The site on this SHS2 domain-containing protein from Streptomyces poses a problem of mixed chemistry: its strands and loops set hydrophobic side chains beside arginines, histidines and exposed backbone. A nanobody (VHH) has to cover the greasy parts while leaving the polar groups a partner or access to water.

Target sequence: MEVRQAGHSSVPHLTDLRVLAWAPTREECLAQAVQAMTEAIADPASAGPGAATRELDTVIPALRDEDLLLGLAEEFLHWLDAGGEVPVRAEVAAVPGGVRARVRLVRLRTLRTTGPAPVAVTDRGLSIGPAPDGWHCAVTLAV

Starting nanobody: EVQLVESGGGLVQAGGSLRLSCVASGITEDLDFLAWYRQPPGNERDWVATIFLDIKLYADSVKGRFTVSRDNAKNTLYLQMNSLEPEDTATYYCWDFTRRIWGQGTLVTVSS

This is the structural model for those sequences.
């Protein structure tokens, strides 16, 4: 089975935002999902050359893969709610008992917005796991 | 126990159309995250299309020719294949990402 190159897609549907991601590894798939969430609401490339960024390093503790995805989605919502920030770059690495996410955050107001900001993660459509061509994940956010 | 059963394969001339079905039995929850894969003779199994709720993704080789869809009332996933080419010859399988199960496959043969 040929492994699919990493990718993601995010699409509005009624009051929901649907996020799909795929990658050769679980950690890359999680990183793609985070990137898809940002791209659903803003163009990360639209930041001006002097836009301020900050680096954040955080651990998502979980034993189940679905809880890792949920935790990352909840961190995304927290960054947005607490500081008006979105990640424009994400790297995820496995650590004992979870994953470590390293993100570069920018203020959403410095980006061209392309969709409404989500407010919650829904339980419907949350999935992550190995597939024949690598890892795939899906999550739905309420707008 | 959930089972996936594909049907609708057969012999078709190039330029023709077929619709494949994948019926899920034993379902207690909605089918949210499904895909079609295909295995050409003597080759590896390749991804064809994915459906997540109402979002659809396609491999480049089939975009514009194939359409994936779902009928929740019948617990059935469809693959409408138009403008078939000999390179589409393969056994087609449905895959459930949530349950990580395959169907048994249905053979499509496209003659030139």
């Amino acid at each position: 089975m040929e492994v699919r190159q990493a990718g993601h897609s995010s699409v509005p549907h009624l009051t929901d935002l649907r996020v799909l991601a795929w990658a050769p590894t679980r950690e890359e798939c999680l990183a793609q999902a985070v990137q898809a969430m940002t791209e659903a609401i803003a163009d990360p490339a639209s930041a001006g050359p002097g836009a301020a960024t900050r680096e954040l390093d955080t651990v998502i503790p979980a034993l189940r893969d679905e809880d890792l995805l949920l935790g990352l989605a909840e961190e995304f919502l927290h960054w947005l709610d607490a500081g008006g920030e979105v990640p424009v770059r994400a790297e995820v690495a496995a650590v004992p008992g979870g994953v470590r996410a390293r993100v570069r955050l920018v203020r959403l107001r410095t980006l061209r917005t392309t969709g409404p900001a989500p407010v919650a993660v829904t339980d419907r459509g949350l999935s992550i796991g190995p597939a024949p061509d690598g890892w795939h994940c899906a999550v739905t956010l309420a707008v | 126990e959930v089972q996936l059963v594909e049907s609708g394969g057969g012999l078709v001339q190039a330029g023709g159309s077929l619709r494949l079905s994948c019926v899920a039995s034993g379902i207690t929850e909605d089918l949210d995250f499904l895909a079609w894969y295909r295995q050409p003779p003597g080759n590896e199994r390749d991804w064809v299309a994915t459906i997540f709720l109402d979002i659809k993704l396609y491999a480049d080789s089939v975009k514009g020719r194939f359409t994936v869809s779902r009928d929740n009332a019948k617990n059935t996933l469809y693959l409408q294949m138009n403008s078939l080419e000999p390179e589409d010859t393969a056994t087609y399988y449905c895959w459930d990402f949530t349950r990580r199960i395959w169907g048994q496959g249905t053979l499509v043969t496209v003659s030139s």

All structures here are predicted, and the changes in binding are a computational model's judgement of those interfaces, not measurements. Numbering is sequential along each chain rather than by an antibody scheme, and "position" always refers to the binder.

## Step 1: positions 52 and 97

With F to Y at both positions 52 and 97, the nanobody is predicted to bind better than the start. In CDR2, Y52 keeps the ring's contacts with target R18, L20, G125 and A138, reaches V139, and adds hydrogen bonds to T140 and the G125 backbone. In CDR3, Y97 lies against target A131 and H136 as before. Neither substitution can be credited alone, and both carry forward.

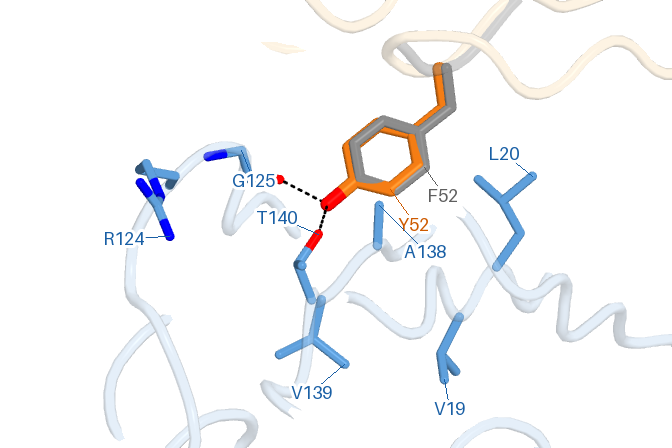
F to Y at position 52 near target L20, G125 and T140, with the old side chain gray, the new one orange and target residues blue. Dashes in these pictures mark polar contacts in a single prediction; the text follows the consensus of the predictions, so the two can differ.

## Step 2: positions 33 and 55

F to W at position 33 and I to L at position 55 leave predicted binding about the same. In CDR1, the larger ring meets the same target residues: L20, S127, H136, C137 and A138. Binder L55 adds target S9 and S10 to its contacts with V11, R18 and L20. These conservative substitutions seem tolerated, but neither is kept.

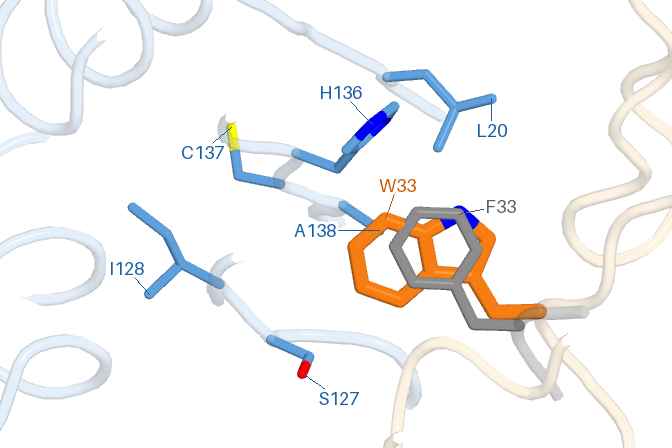
F to W at position 33, beside target L20, H136 and A138.

## Step 3: positions 53 and 55

L to Y at position 53 with I to D at position 55 is predicted to bind worse than the best design so far. Binder Y53 stays on target R18 and gains a hydrogen bond to the G125 backbone, but D55 loses target R18 and L20, retaining only V11. The lost hydrophobic cover may outweigh the new bond. Both are dropped.

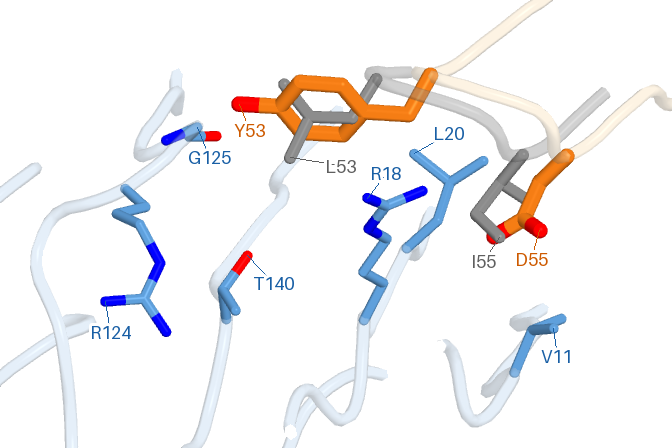
L to Y at position 53 and I to D at position 55, with target V11, R18, L20 and G125.

## Step 4: positions 33 and 57

After F to L at position 33 and L to V at position 57, the design is predicted to bind better. Binder L33 keeps only target H136 from the ring's broad footprint, and V57 leaves target L20 while staying on W22. Nearby, binder Y52 and I55 both gain target V19. Smaller side chains may let CDR2 settle against that strand. Both substitutions are kept.

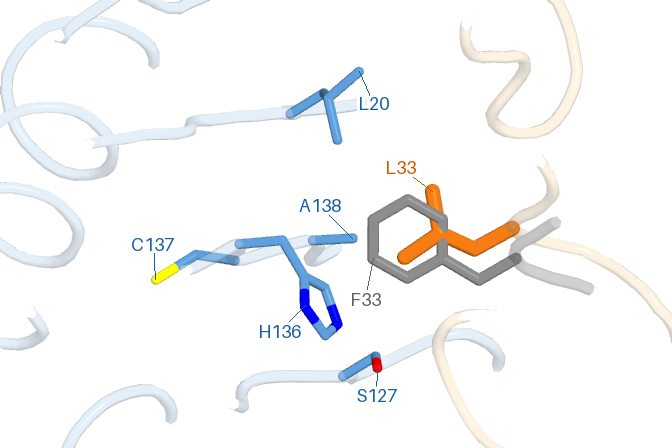
F to L at position 33, near target L20, S127 and H136.

## Step 5: positions 52 and 97

Y to Q at position 52 and Y to R at position 97 give a design predicted to bind worse. It adopts a different pose, with binder Q52 by target G115, P116 and A117, and R97 by target A117, V119 and V143. The rings probably helped hold the original placement over target L20 and H136, and both tyrosines stay.

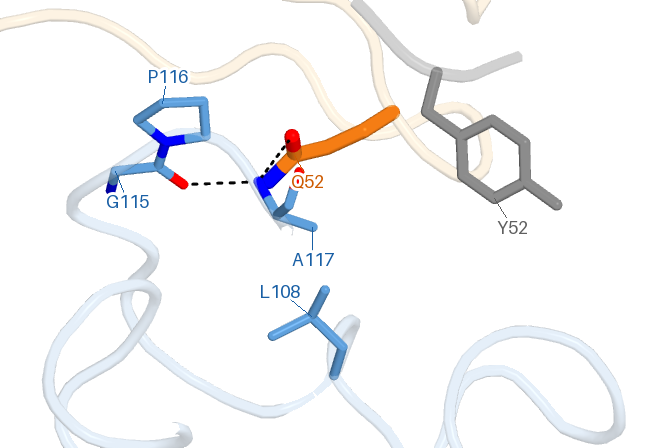
Y to Q at position 52 near target G115, P116 and A117, with the old binder laid onto the new pose.

## Step 6: positions 52 and 54

Combining Y to L at position 52 with D to A at position 54 makes predicted binding far worse. Binder L52 touches only target R18, giving up the tyrosine's broad packing and hydrogen bonds. Alanine cannot make the aspartate's salt bridge to target R18 or its hydrogen bond to H13. Either loss could be costly, and the pair is discarded.

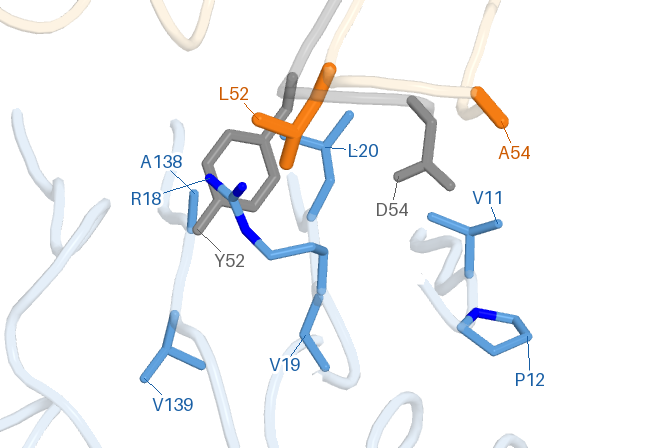
Y to L at position 52 and D to A at position 54, with target V11, R18 and L20.

## Step 7: position 53

L to E at position 53 is predicted to bind worse. Glutamate keeps leucine's contact with target R18 and adds a salt bridge. However, binder D54 loses its hydrogen bond to target H13, and Y52 loses packing against target G125 and V139. A second acid here may unsettle its neighbours, so leucine remains.

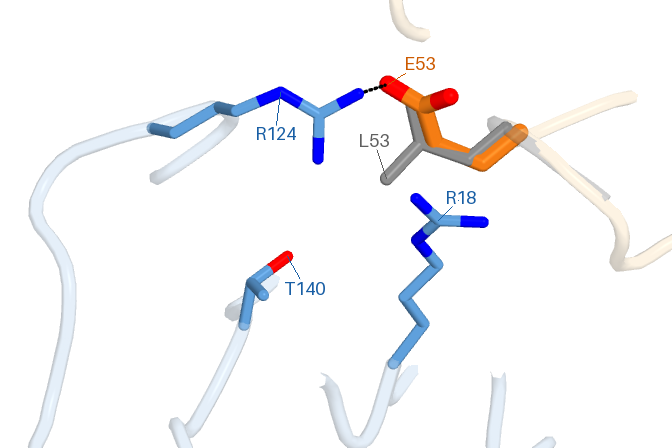
L to E at position 53, beside target R18, R124 and T140.

## Step 8: position 32

With D to E at position 32, the nanobody is predicted to bind worse. Both acids form a salt bridge with target R124, and the longer one also rests against it. Elsewhere, binder D46 comes close to target E2, a possible source of repulsion. Aspartate is retained.

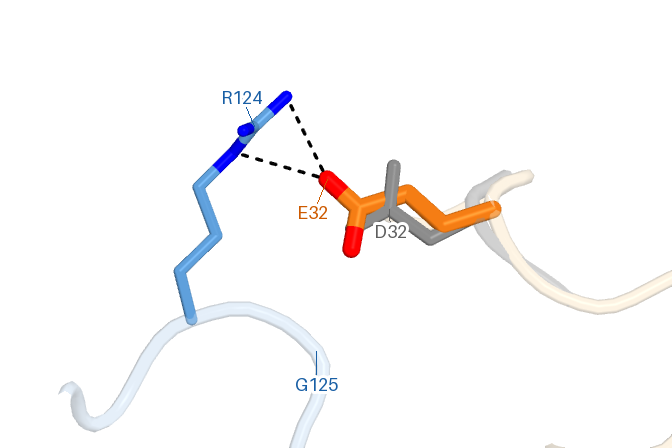
D to E at position 32, with target R124 and G125.

## Step 9: positions 33 and 50

L to I at position 33 plus T to S at position 50 is predicted to bind far worse. Binder I33 trades target H136 for L20 and A138, while position 50 only grazes the target either way. Branching nearer the backbone may fit poorly at 33, but the contacts do not explain so large a drop. Neither is kept.

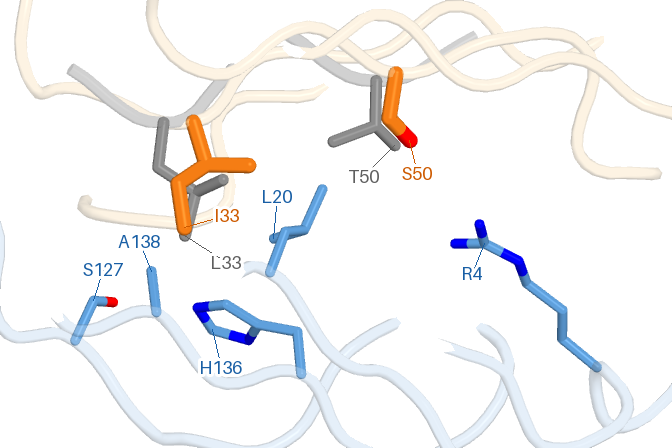
L to I at position 33 and T to S at position 50, near target R4, L20, H136 and A138.

## Step 10: positions 57 and 98

V to I at position 57 and T to H at position 98 worsen predicted binding. Binder I57 reaches target L20 as well as W22, and H98 rests on target S127, which threonine only brushed. These added contacts offer no clear reason for the decline, and both substitutions are dropped.

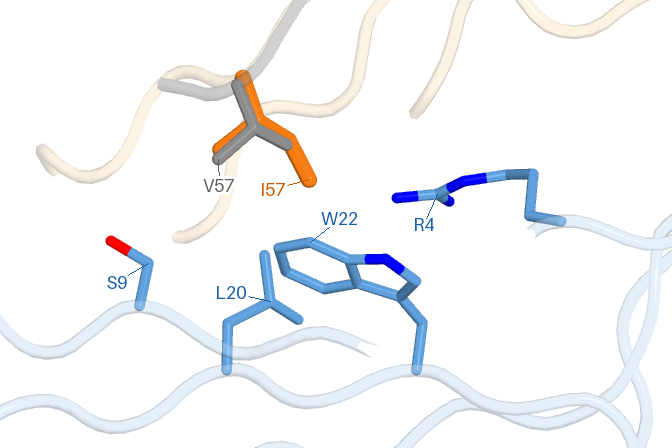
V to I at position 57, beside target L20 and W22.

## Step 11: positions 33 and 55

Given L to Y at position 33 and I to K at position 55, the design is predicted to bind far worse. Binder Y33 gains target L20 and a hydrogen bond to H136, but K55 abandons the target patch of V11, R18, V19 and L20. The pose shifts, and several framework contacts with target M1 disappear. Lysine plausibly suits neither the hydrophobic patch nor its arginine. The pair is set aside.

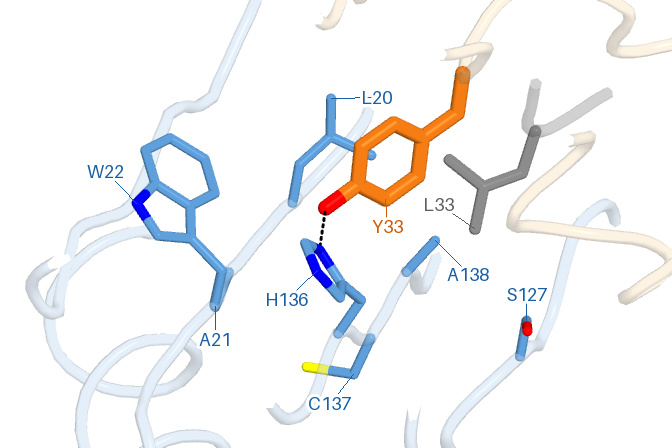
L to Y at position 33, among target L20, W22 and H136.

## Step 12: positions 33 and 97

L to Y at position 33 with Y to K at position 97 is predicted to bind far worse. Both old side chains lay against target H136, but no reliable pose emerges for the variant, so its contacts cannot be interpreted. The best design so far stands.

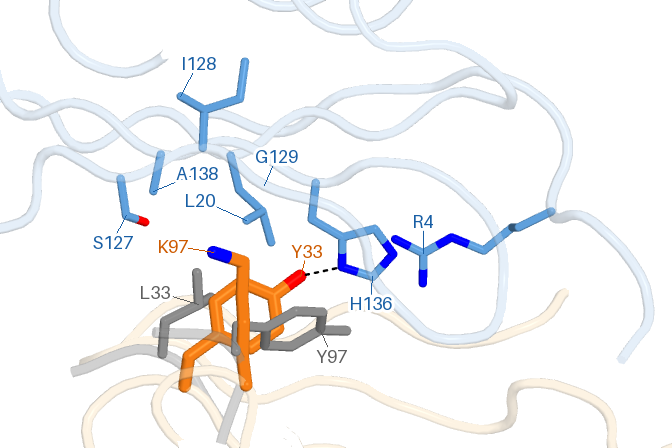
L to Y at position 33 and Y to K at position 97, with target L20, S127 and H136.

## Step 13: position 57

For V to H at position 57, the prediction is worse binding. Histidine keeps target W22 and forms a hydrogen bond to S9, while binder I55 loses target S9, V19 and L20. The larger, polar ring may displace that useful neighbour, so valine stays.

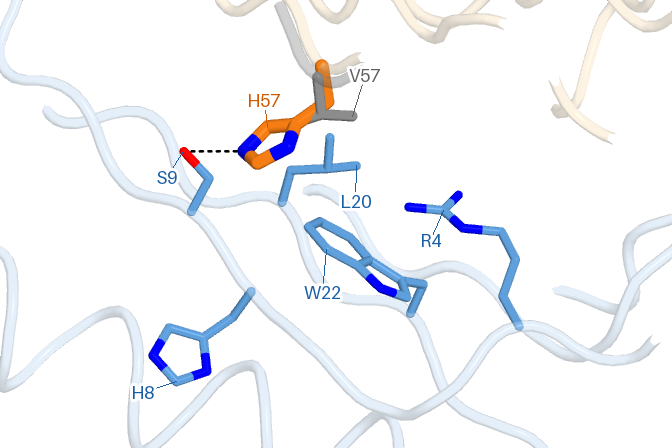
V to H at position 57, near target S9, L20 and W22.

## Step 14: position 98

T to R at position 98 is predicted to bind better. Threonine hardly reached target S127, whereas arginine donates a hydrogen bond to the target G125 backbone. Its length and donor groups probably suit this exposed loop. Meanwhile, binder L33 moves from target H136 to A138, and I55 gains target S10. Arginine carries forward.

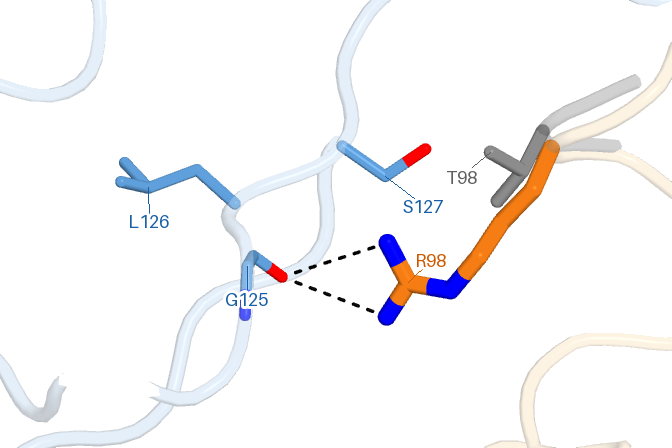
T to R at position 98, beside target G125, L126 and S127.

## Step 15: positions 52 and 54

With Y to F at position 52 and D to E at position 54, the nanobody is predicted to bind better. Binder F52 gives up target V139 and the hydrogen bond to T140, but adds packing against R18 and G125. Binder E54 preserves the links to target H13 and R18. The hydroxyl thus appears dispensable, at least beside the longer acid. Both are kept, though their separate effects are unknown.

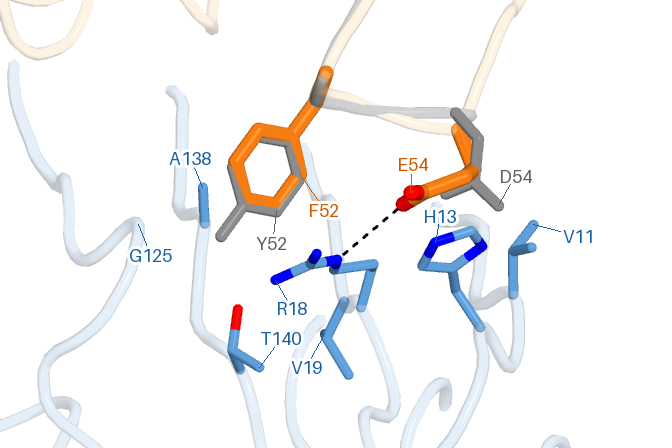
Y to F at position 52 and D to E at position 54, with target H13, R18, G125 and T140.

## Step 16: position 33

L to M at position 33 makes predicted binding far worse. By now leucine only skims the target, while methionine presses against target L20 and H136, and binder F52 loses target R18. Methionine may crowd the neighbouring ring, although the contacts change little for such a loss. Leucine stays.

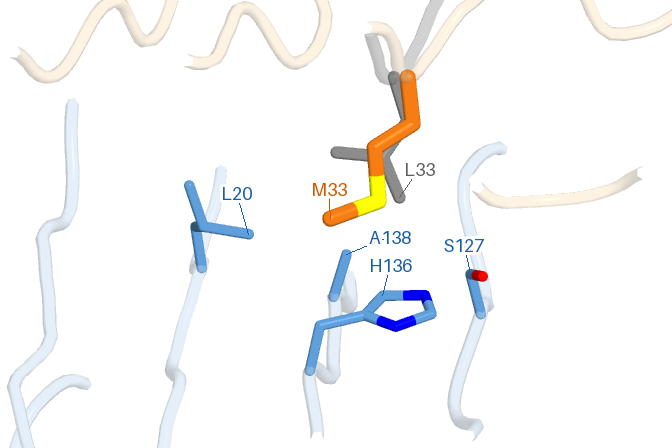
L to M at position 33, near target L20, H136 and A138.

## The resulting design

The best design overall comes from step 15 and is predicted to bind far better than the start, with a confidently modelled interface. It carries L33, E54, V57, Y97 and R98, with position 52 back at its original F.

Final sequence: EVQLVESGGGLVQAGGSLRLSCVASGITEDLDLLAWYRQPPGNERDWVATIFLEIKVYADSVKGRFTVSRDNAKNTLYLQMNSLEPEDTATYYCWDYRRRIWGQGTLVTVSS

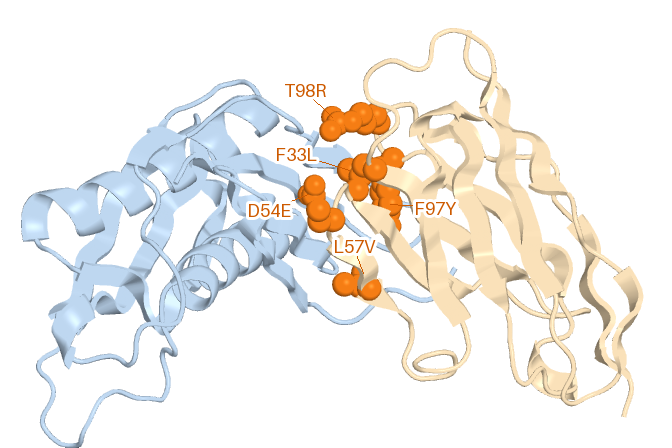
The final complex, with the target pale blue, the binder pale orange and side chains that differ from the start as orange spheres.

## What this target wants

The predictions favor a largely hydrophobic CDR2: an aromatic ring at position 52 over target L20 and A138, leucine at 53, isoleucine or perhaps leucine at 55, and a small valine at 57 against target W22. An acid at 54 pairs with target H13 and R18.

In CDR3, they favor a ring at position 97 against target A131 and H136, and arginine at 98 reaching the target backbone at G125 and L126. The binder's framework, never varied here, covers target M1, R4, P132 and D133 through Y37, E44, R45, W47 and W102.

Position 33 does best in designs with leucine, though size alone does not explain this, since tryptophan is tolerated in place of phenylalanine. Single substitutions argue against E32, M33, E53 and H57 in the binder. Paired ones suggest, less firmly, avoiding isoleucine or tyrosine at 33, charge at 55, and loss of the acid at 54 or the rings at 52 and 97. An added contact often fails to improve predicted binding when neighbouring side chains lose theirs.